# Designing a minibinder against an SGNH hydrolase-type esterase

The surface covered by the binder combines several loops with a largely helical stretch in which nonpolar side chains lie among charged ones. It belongs to an SGNH hydrolase-type esterase domain-containing protein from Eubacteriales, and the binder is a helical miniprotein of 75 residues.

Target sequence: MKKRILCFGDSNTWGAVPAEGTRHPDDVRWTGILAAELGNEYQVIEEGYNGRTTVHDDPVENRLSGIAYFEACLDSQSPLDLIILMLGTNDLKARFGVDPYTIAFGFGRYLNAVKTVPMAGNRPEVLLAAPLLIDPSYKDVPLFLDMFGEGAVERSERFAEAYEAFAKENGVHFIDASKYGKASVRDGVHMEAEYHEKLGKAFAEKVKEILG

Starting binder sequence: DVLDEIEEVVREAERTRDPEAAGFRFENAIKGLGLSSDEKRYLARLLLYAIASGNSEAAIEAIERAIEEMLRKQS

A model of the two together, with the target as the first chain:
């Protein structure tokens, strides 16, 4: 039986090409790199969605929060052996008024769902991934500067410490994706192919460490 | 015509509900106008207003008026 890995994330999981709004092909985006590195004993399930936040409904962008879909996703994609959660970048949009420590606490909703939602098989392991640093070049994209406001780089630098603390407190796995993936200078938020590859390989190593 | 392209982008932004893609198209449409970073940021807010309000016509009017004034200040 294949080990099933849910990759639940935002535009960097969906594979947005920086400054273009198009999607990297499946053999370029990190979820596809992950699948190739893990091989046919694993099944990678892609659930990246542009603009996804952790727990914030977003009527300005006409989007529901990640948690609003996550519970249904757990059931529909079960059985699962591991969930990789990489979210938080969109939560930094100025209209939400939160910092990475507050964002990290929102994952409590996700962990509760993993514990309680009816789903097939055993409860999966959880890997919490601190998302990428925002690059200062986001200020050169007028919409992103307006959405994220000033100080987004500095706020993004707090993701790793906040997420690691949350993961330790709750006994779940942690990885700092910003050590392997880097936002492109083209828009300051999304990854070029090179960093999708590096991140996918890093996730593959972490997955093997967790699941054997 | 820059204004015609802007109208298409604003209406598409409301239709598609993808503000990031609309933002890139919008920036491309205005890039040749010589606008400052602050001016571009102001126009981006008006684009987001169209998406949030569902009122493309009000947003288009505001954007066009703002661009006209910004260009007048350049001369």
């Amino acid at each position: 039986m294949k080990k099933r890995i849910l990759c639940f994330g935002d535009s960097n999981t969906w594979g947005a090409v920086p400054a273009e709004g198009t999607r990297h092909p499946d053999d370029v985006r990190w979820t596809g790199i992950l699948a190739a590195e893990l091989g046919n004993e694993y099944q990678v399930i892609e659930e990246g969605y542009n603009g996804r936040t952790t727990v914030h409904d977003d009527p300005v962008e006409n989007r529901l929060s990640g948690i609003a879909y996550f519970e249904a996703c757990l059931d529909s994609q079960s059985p699962l052996d591991l969930i990789i959660l990489m979210l938080g970048t969109n939560d930094l949009k100025a209209r939400f008024g939160v910092d990475p420590y507050t964002i990290a606490f929102g994952f409590g909703r996700y962990l509760n769902a993993v514990k309680t939602v009816p789903m097939a098989g055993n409860r999966p392991e959880v890997l919490l991934a601190a998302p990428l640093l925002i690059d200062p070049s986001y200020k050169d994209v007028p919409l992103f500067l307006d959405m994220f406001g000033e100080g987004a780089v500095e706020r993004s630098e707090r993701f790793a410490e906040a997420y690691e603390a949350f993961a330790k407190e709750n006994g779940v796995h942690f990885i700092d994706a910003s050590k392997y993936g880097k936002a492109s200078v083209r828009d300051g938020v999304h990854m070029e192919a090179e960093y999708h590859e590096k991140l996918g390989k890093a996730f593959a190593e972490k997955v093997k460490e967790i699941l054997g | 015509d820059v204004l015609d392209e802007i109208e298409e982008v604003v209406r598409e932004a409301e239709r598609t509900r993808d503000p990031e893609a609309a933002g890139f198209r919008f920036e491309n449409a205005i890039k040749g106008l010589g606008l400052s970073s602050d001016e571009k940021r102001y126009l981006a807010r008006l684009l987001l207003y169209a998406i949030a309000s569902g009122n493309s016509e009000a947003a288009i009017e505001a954007i066009e008026r703002a661009i006209e004034e910004m260009l007048r200040k350049q001369s």

On the target, the helical stretch runs from K139 to M147, and the loops contribute A19 to G21, P59 to R63, D187 and H190. Each variant is compared with the reference, meaning the best design so far. All structures and effects on binding are computed, so they are plausible estimates and not measurements.

1. Introduced into the starting design, L48W produces a predicted loss in binding. Position 48 lies in the binder's third helix, but neither design can be placed reliably on the target, so no contact explains the loss. Leucine stays.

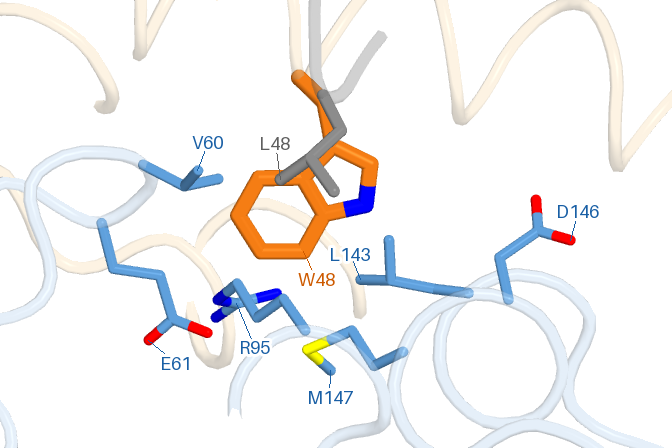
Binder substitution L48W, with the old side chain in gray, the new one in orange, and target residues including V60, L143 and M147 in blue. The close-ups each come from a single predicted structure, whose polar contacts are dashed; the description keeps to bonds found in a majority of the models.

2. A52M, one turn further along the third helix, seems to hurt predicted binding. The binder's position on the target is uncertain with either side chain, which leaves the cause unknown. The starting design remains the reference.

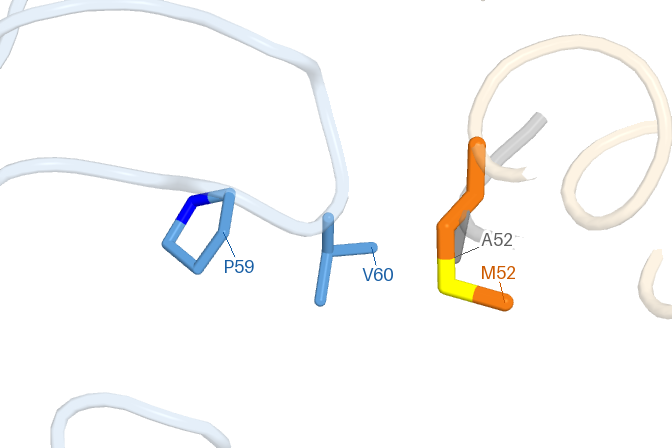
Binder substitution A52M with target P59 and V60.

3. The modelled grip of the N28R variant on the target tightens. Where the starting design has no dependable binding geometry, R28 in the binder's second helix now makes a hydrogen bond to the backbone of target A19. Arginine is a longer hydrogen-bond donor than asparagine, and its reach may help fix the helix against this loop. N28R is carried forward.

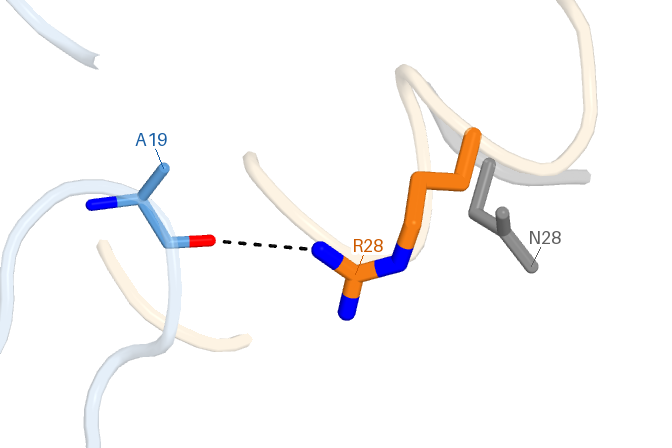
Binder substitution N28R with target A19.

4. Relative to the reference, P19A is predicted to favor complex formation. The proline, early in the binder's second helix, touches target E61 and M147, whereas alanine touches only E61. The contacts therefore do not explain the gain, although removing the rigid ring may let the helix settle more comfortably. P19A is kept.

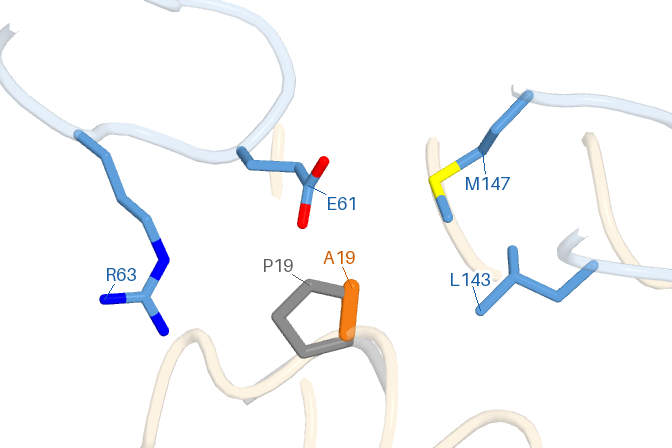
Binder substitution P19A with target E61, R63, L143 and M147.

5. Placed in the reference, A52S produces essentially no net change in computed binding. Alanine and serine both rest against target V60, so a small side chain seems sufficient and the added hydroxyl brings no evident benefit. The reference retains alanine.

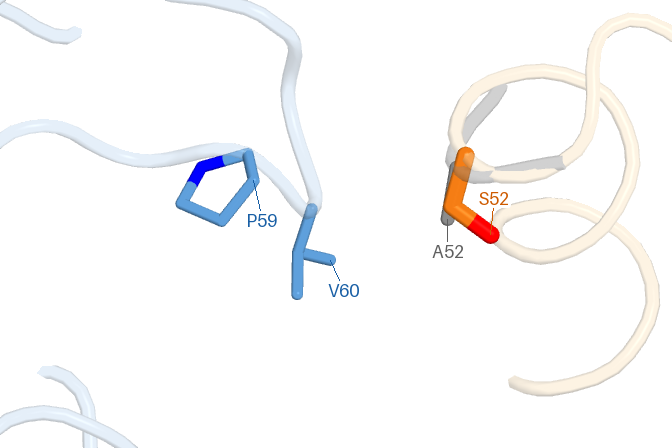
Binder substitution A52S with target P59 and V60.

6. S37M, in the third helix, seems to help predicted binding. Serine only grazes target L145, while methionine lies against target D140, P142 and L145. Elsewhere, binder A21 gains contact with target G21, and target P142 gains binder R41 as a partner while losing binder A44. The long, flexible, nonpolar side chain probably covers a surface that serine can hardly reach. S37M joins the reference.

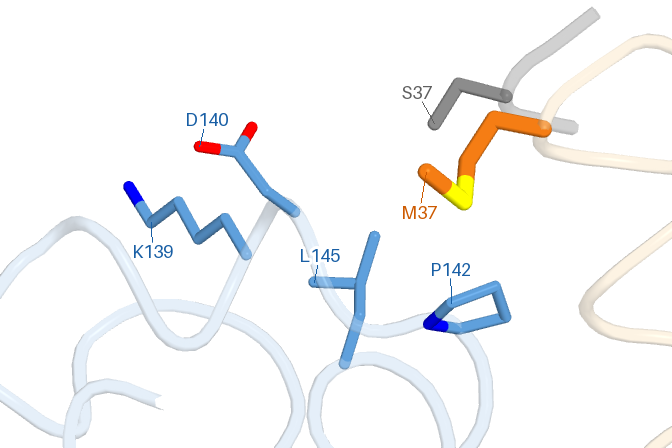
Binder substitution S37M with target K139, D140, P142 and L145.

7. With E27W, A44I and A52S together, the modelled grip tightens. In the binder's second helix, E27 touches only target P142, whereas W27 spreads across target D140, V141 and P142. In the third helix, I44 keeps alanine's contact with target L143 and adds P142, while S52 stays against target V60. Binder F24 loses target G21, and binder L48 loses target L143. Fuller nonpolar coverage around the target proline is a plausible cause, especially as A52S alone is neutral in variant 5, but no single substitution can be credited. All three are carried forward.

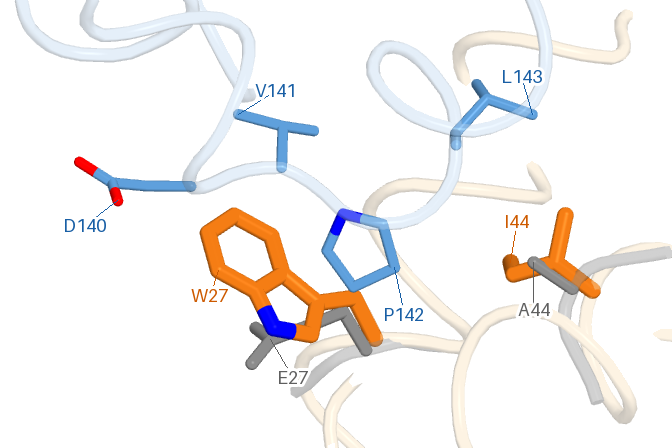
Binder substitutions E27W and A44I with target D140, V141, P142 and L143.

8. Relative to the reference, the combination of T16N, A19K and E20F is predicted to disfavor complex formation strongly. In the binder's first helix, T16 brushes target R63, but N16 has no lasting partner. Binder K19 still touches target E61 and adds a hydrogen bond to its backbone. Binder E20 lies against target L143 and F144 and hydrogen-bonds to H190, whereas phenylalanine, which cannot make that bond, meets target A16, G21, N50 and H190. Binder R17 also loses its contact with target N62 and its backbone hydrogen bond to target R63, and binder F24 loses target V141. The bulkier residues may unsettle this end of the interface, although their separate effects are unknown. None of the substitutions is kept.

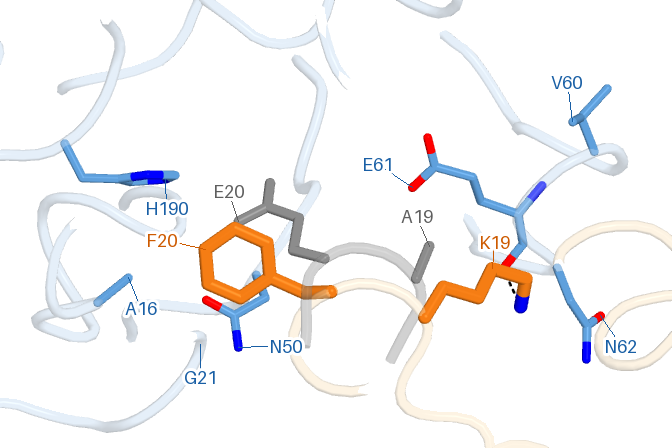
Binder substitutions E20F and A19K with target residues including A16, G21, N50, E61 and H190.

9. Introduced into the reference, M37Y produces a large predicted loss in binding. Tyrosine retains target P142 and L145 and trades the contact with target D140 for a hydrogen bond to the backbone of target K139. Binder F24, K40 and R41 lose contact with target E20, P142 and L145, respectively. The rigid ring may disturb the surrounding packing by more than a hydrogen bond can repay. Methionine stays.

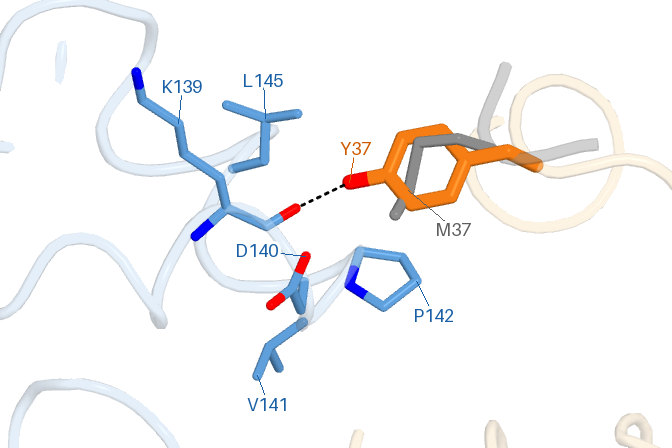
Binder substitution M37Y with target K139 to P142 and L145.

10. M37N seems to hurt predicted binding severely. Asparagine gives up methionine's contacts with target D140, P142 and L145 and forms no persistent ones of its own. Binder R41 also loses its packing against target D146, although binder R17 gains a hydrogen bond to the backbone of target N62. Like the original serine, asparagine is probably too short and polar for this patch. The reference is unchanged.

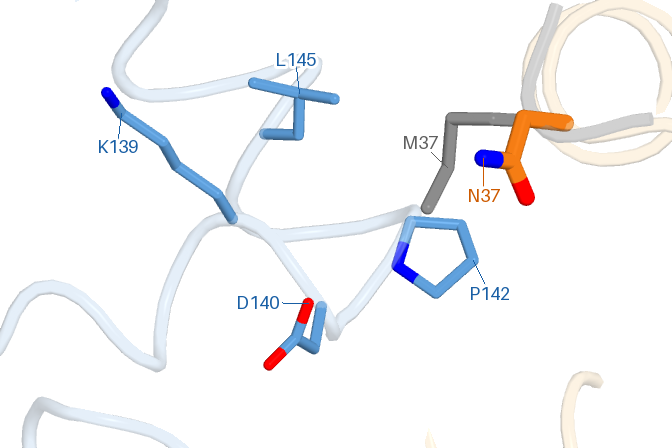
Binder substitution M37N with target K139, D140, P142 and L145.

11. The computed grip of the M37W variant loosens greatly. Tryptophan touches target D140, P142 and L145 just as methionine does, so its own partners do not explain the loss. However, binder K40 no longer packs against target P142, nor binder R41 against target D146, and binder L48 shifts from target V60 to L143. As with tyrosine, this suggests that a bulky ring fits here only at its neighbors' expense. Methionine is retained.

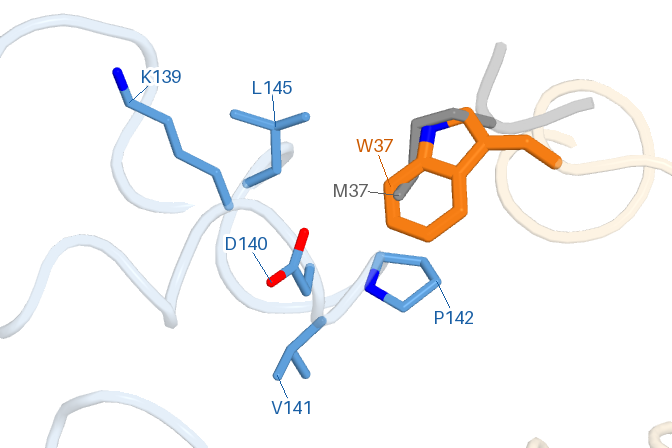
Binder substitution M37W with target K139 to P142 and L145.

12. Compared with the reference, F24L is expected to disfavor complex formation. From the binder's second helix, phenylalanine spans target A19, E20, V141, F144 and D187, while leucine reaches only target A19, G21 and F144. New hydrogen bonds join binder D18 to target N50 and binder E20 to target S11, but binder E20 loses target F144 and binder L48 loses target M147. The broad ring apparently bridges the target's loops and helical stretch better than leucine can. Phenylalanine stays.

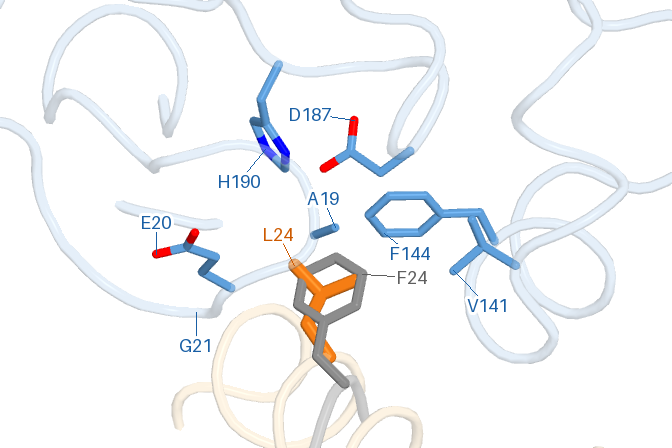
Binder substitution F24L with target residues including A19, E20, V141, F144 and D187.

13. Introduced into the reference, A21Q produces no appreciable change in predicted binding. Both side chains at this second-helix position touch target G21, although in the variant binder L48 loses target M147. The longer glutamine finds no additional partner, which may be why it offers no advantage. Alanine is retained.

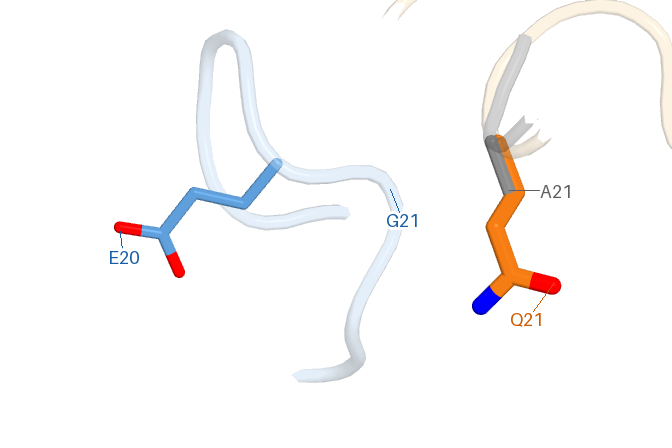
Binder substitution A21Q with target E20 and G21.

14. E20K in the binder seems to matter little for predicted binding. Glutamate's packing against target L143 and F144 and its hydrogen bond to target H190 disappear. Lysine instead lies against target S11, A16, N50 and H190, with hydrogen bonds to N50 and the backbone of target G21. Binder F24 regains target G21, and binder L48 regains target L143. One set of interactions appears to compensate for the other despite the reversed charge. The reference keeps glutamate.

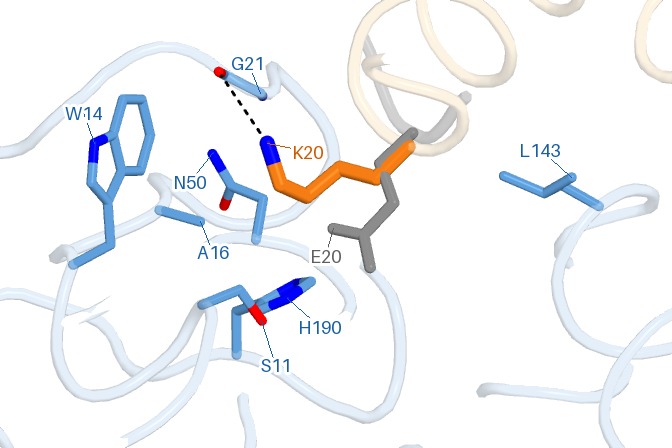
Binder substitution E20K with target residues including S11, A16, G21, N50, L143 and H190.

15. The modelled grip of the R28E variant loosens. Arginine's hydrogen bond to the backbone of target A19 is lost, and glutamate finds no stable contact. A carboxylate cannot donate a hydrogen bond to a backbone carbonyl and may also be repelled by target E20. Together with variant 3, this suggests that the position needs both a donor and reach. Arginine stays.

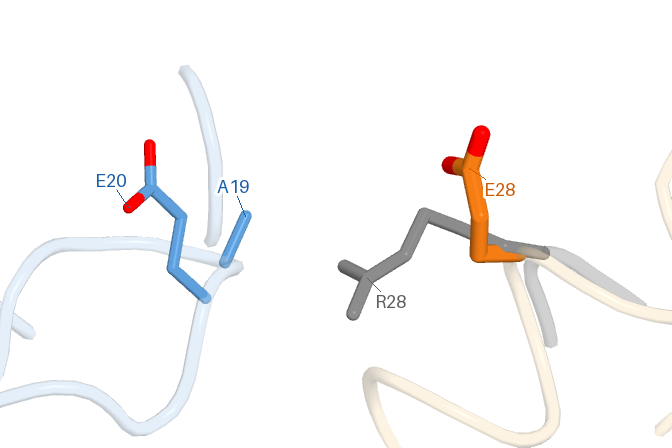
Binder substitution R28E with target A19 and E20.

The best design overall is variant 7, which carries P19A, E27W, N28R, S37M, A44I and A52S. It is predicted to bind far better than the starting design, and its interface is modelled with confidence.

Final binder sequence: DVLDEIEEVVREAERTRDAEAAGFRFWRAIKGLGLSMDEKRYLIRLLLYAISSGNSEAAIEAIERAIEEMLRKQS

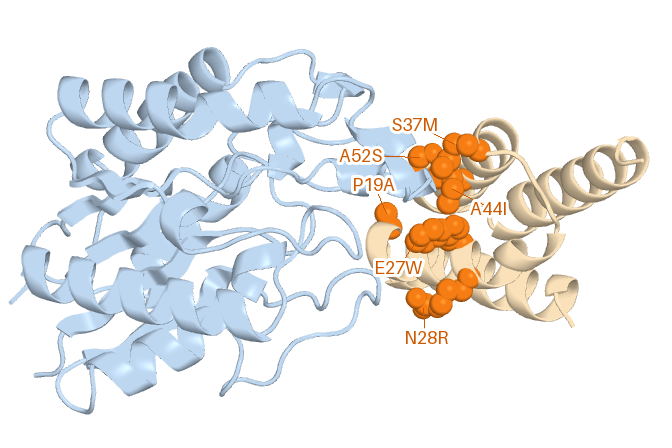
The final complex, with the target in pale blue, the binder in pale orange, and side chains that differ from the start as orange spheres.

The predictions favor a binder whose second and third helices cover target V141 to L145 with well-fitted nonpolar side chains. The clearest preference is at binder position 37, where flexible methionine outperforms both short polar residues and large aromatic ones. Binder position 24 favors phenylalanine over leucine. Binder W27 and I44 extend the coverage around target P142, although their benefit is seen only in combination.

Around this center, the predictions favor a long hydrogen-bond donor, arginine, at binder position 28 and alanine over proline at 19. Binder position 20 accepts glutamate or lysine, each with hydrogen-bond partners, while 21 accepts alanine or glutamine and 52 accepts alanine or serine. In the final model, binder R41 and R45 form salt bridges with target D146, and binder R17, L48 and I51 lie along target V60 to R63, although none of these is varied in that complex. The substitutions to avoid, by prediction, are aromatic or short polar residues at binder position 37, leucine at 24, glutamate at 28, the combination of T16N, A19K and E20F, and, at least in the starting design, bulkier residues at 48 and 52.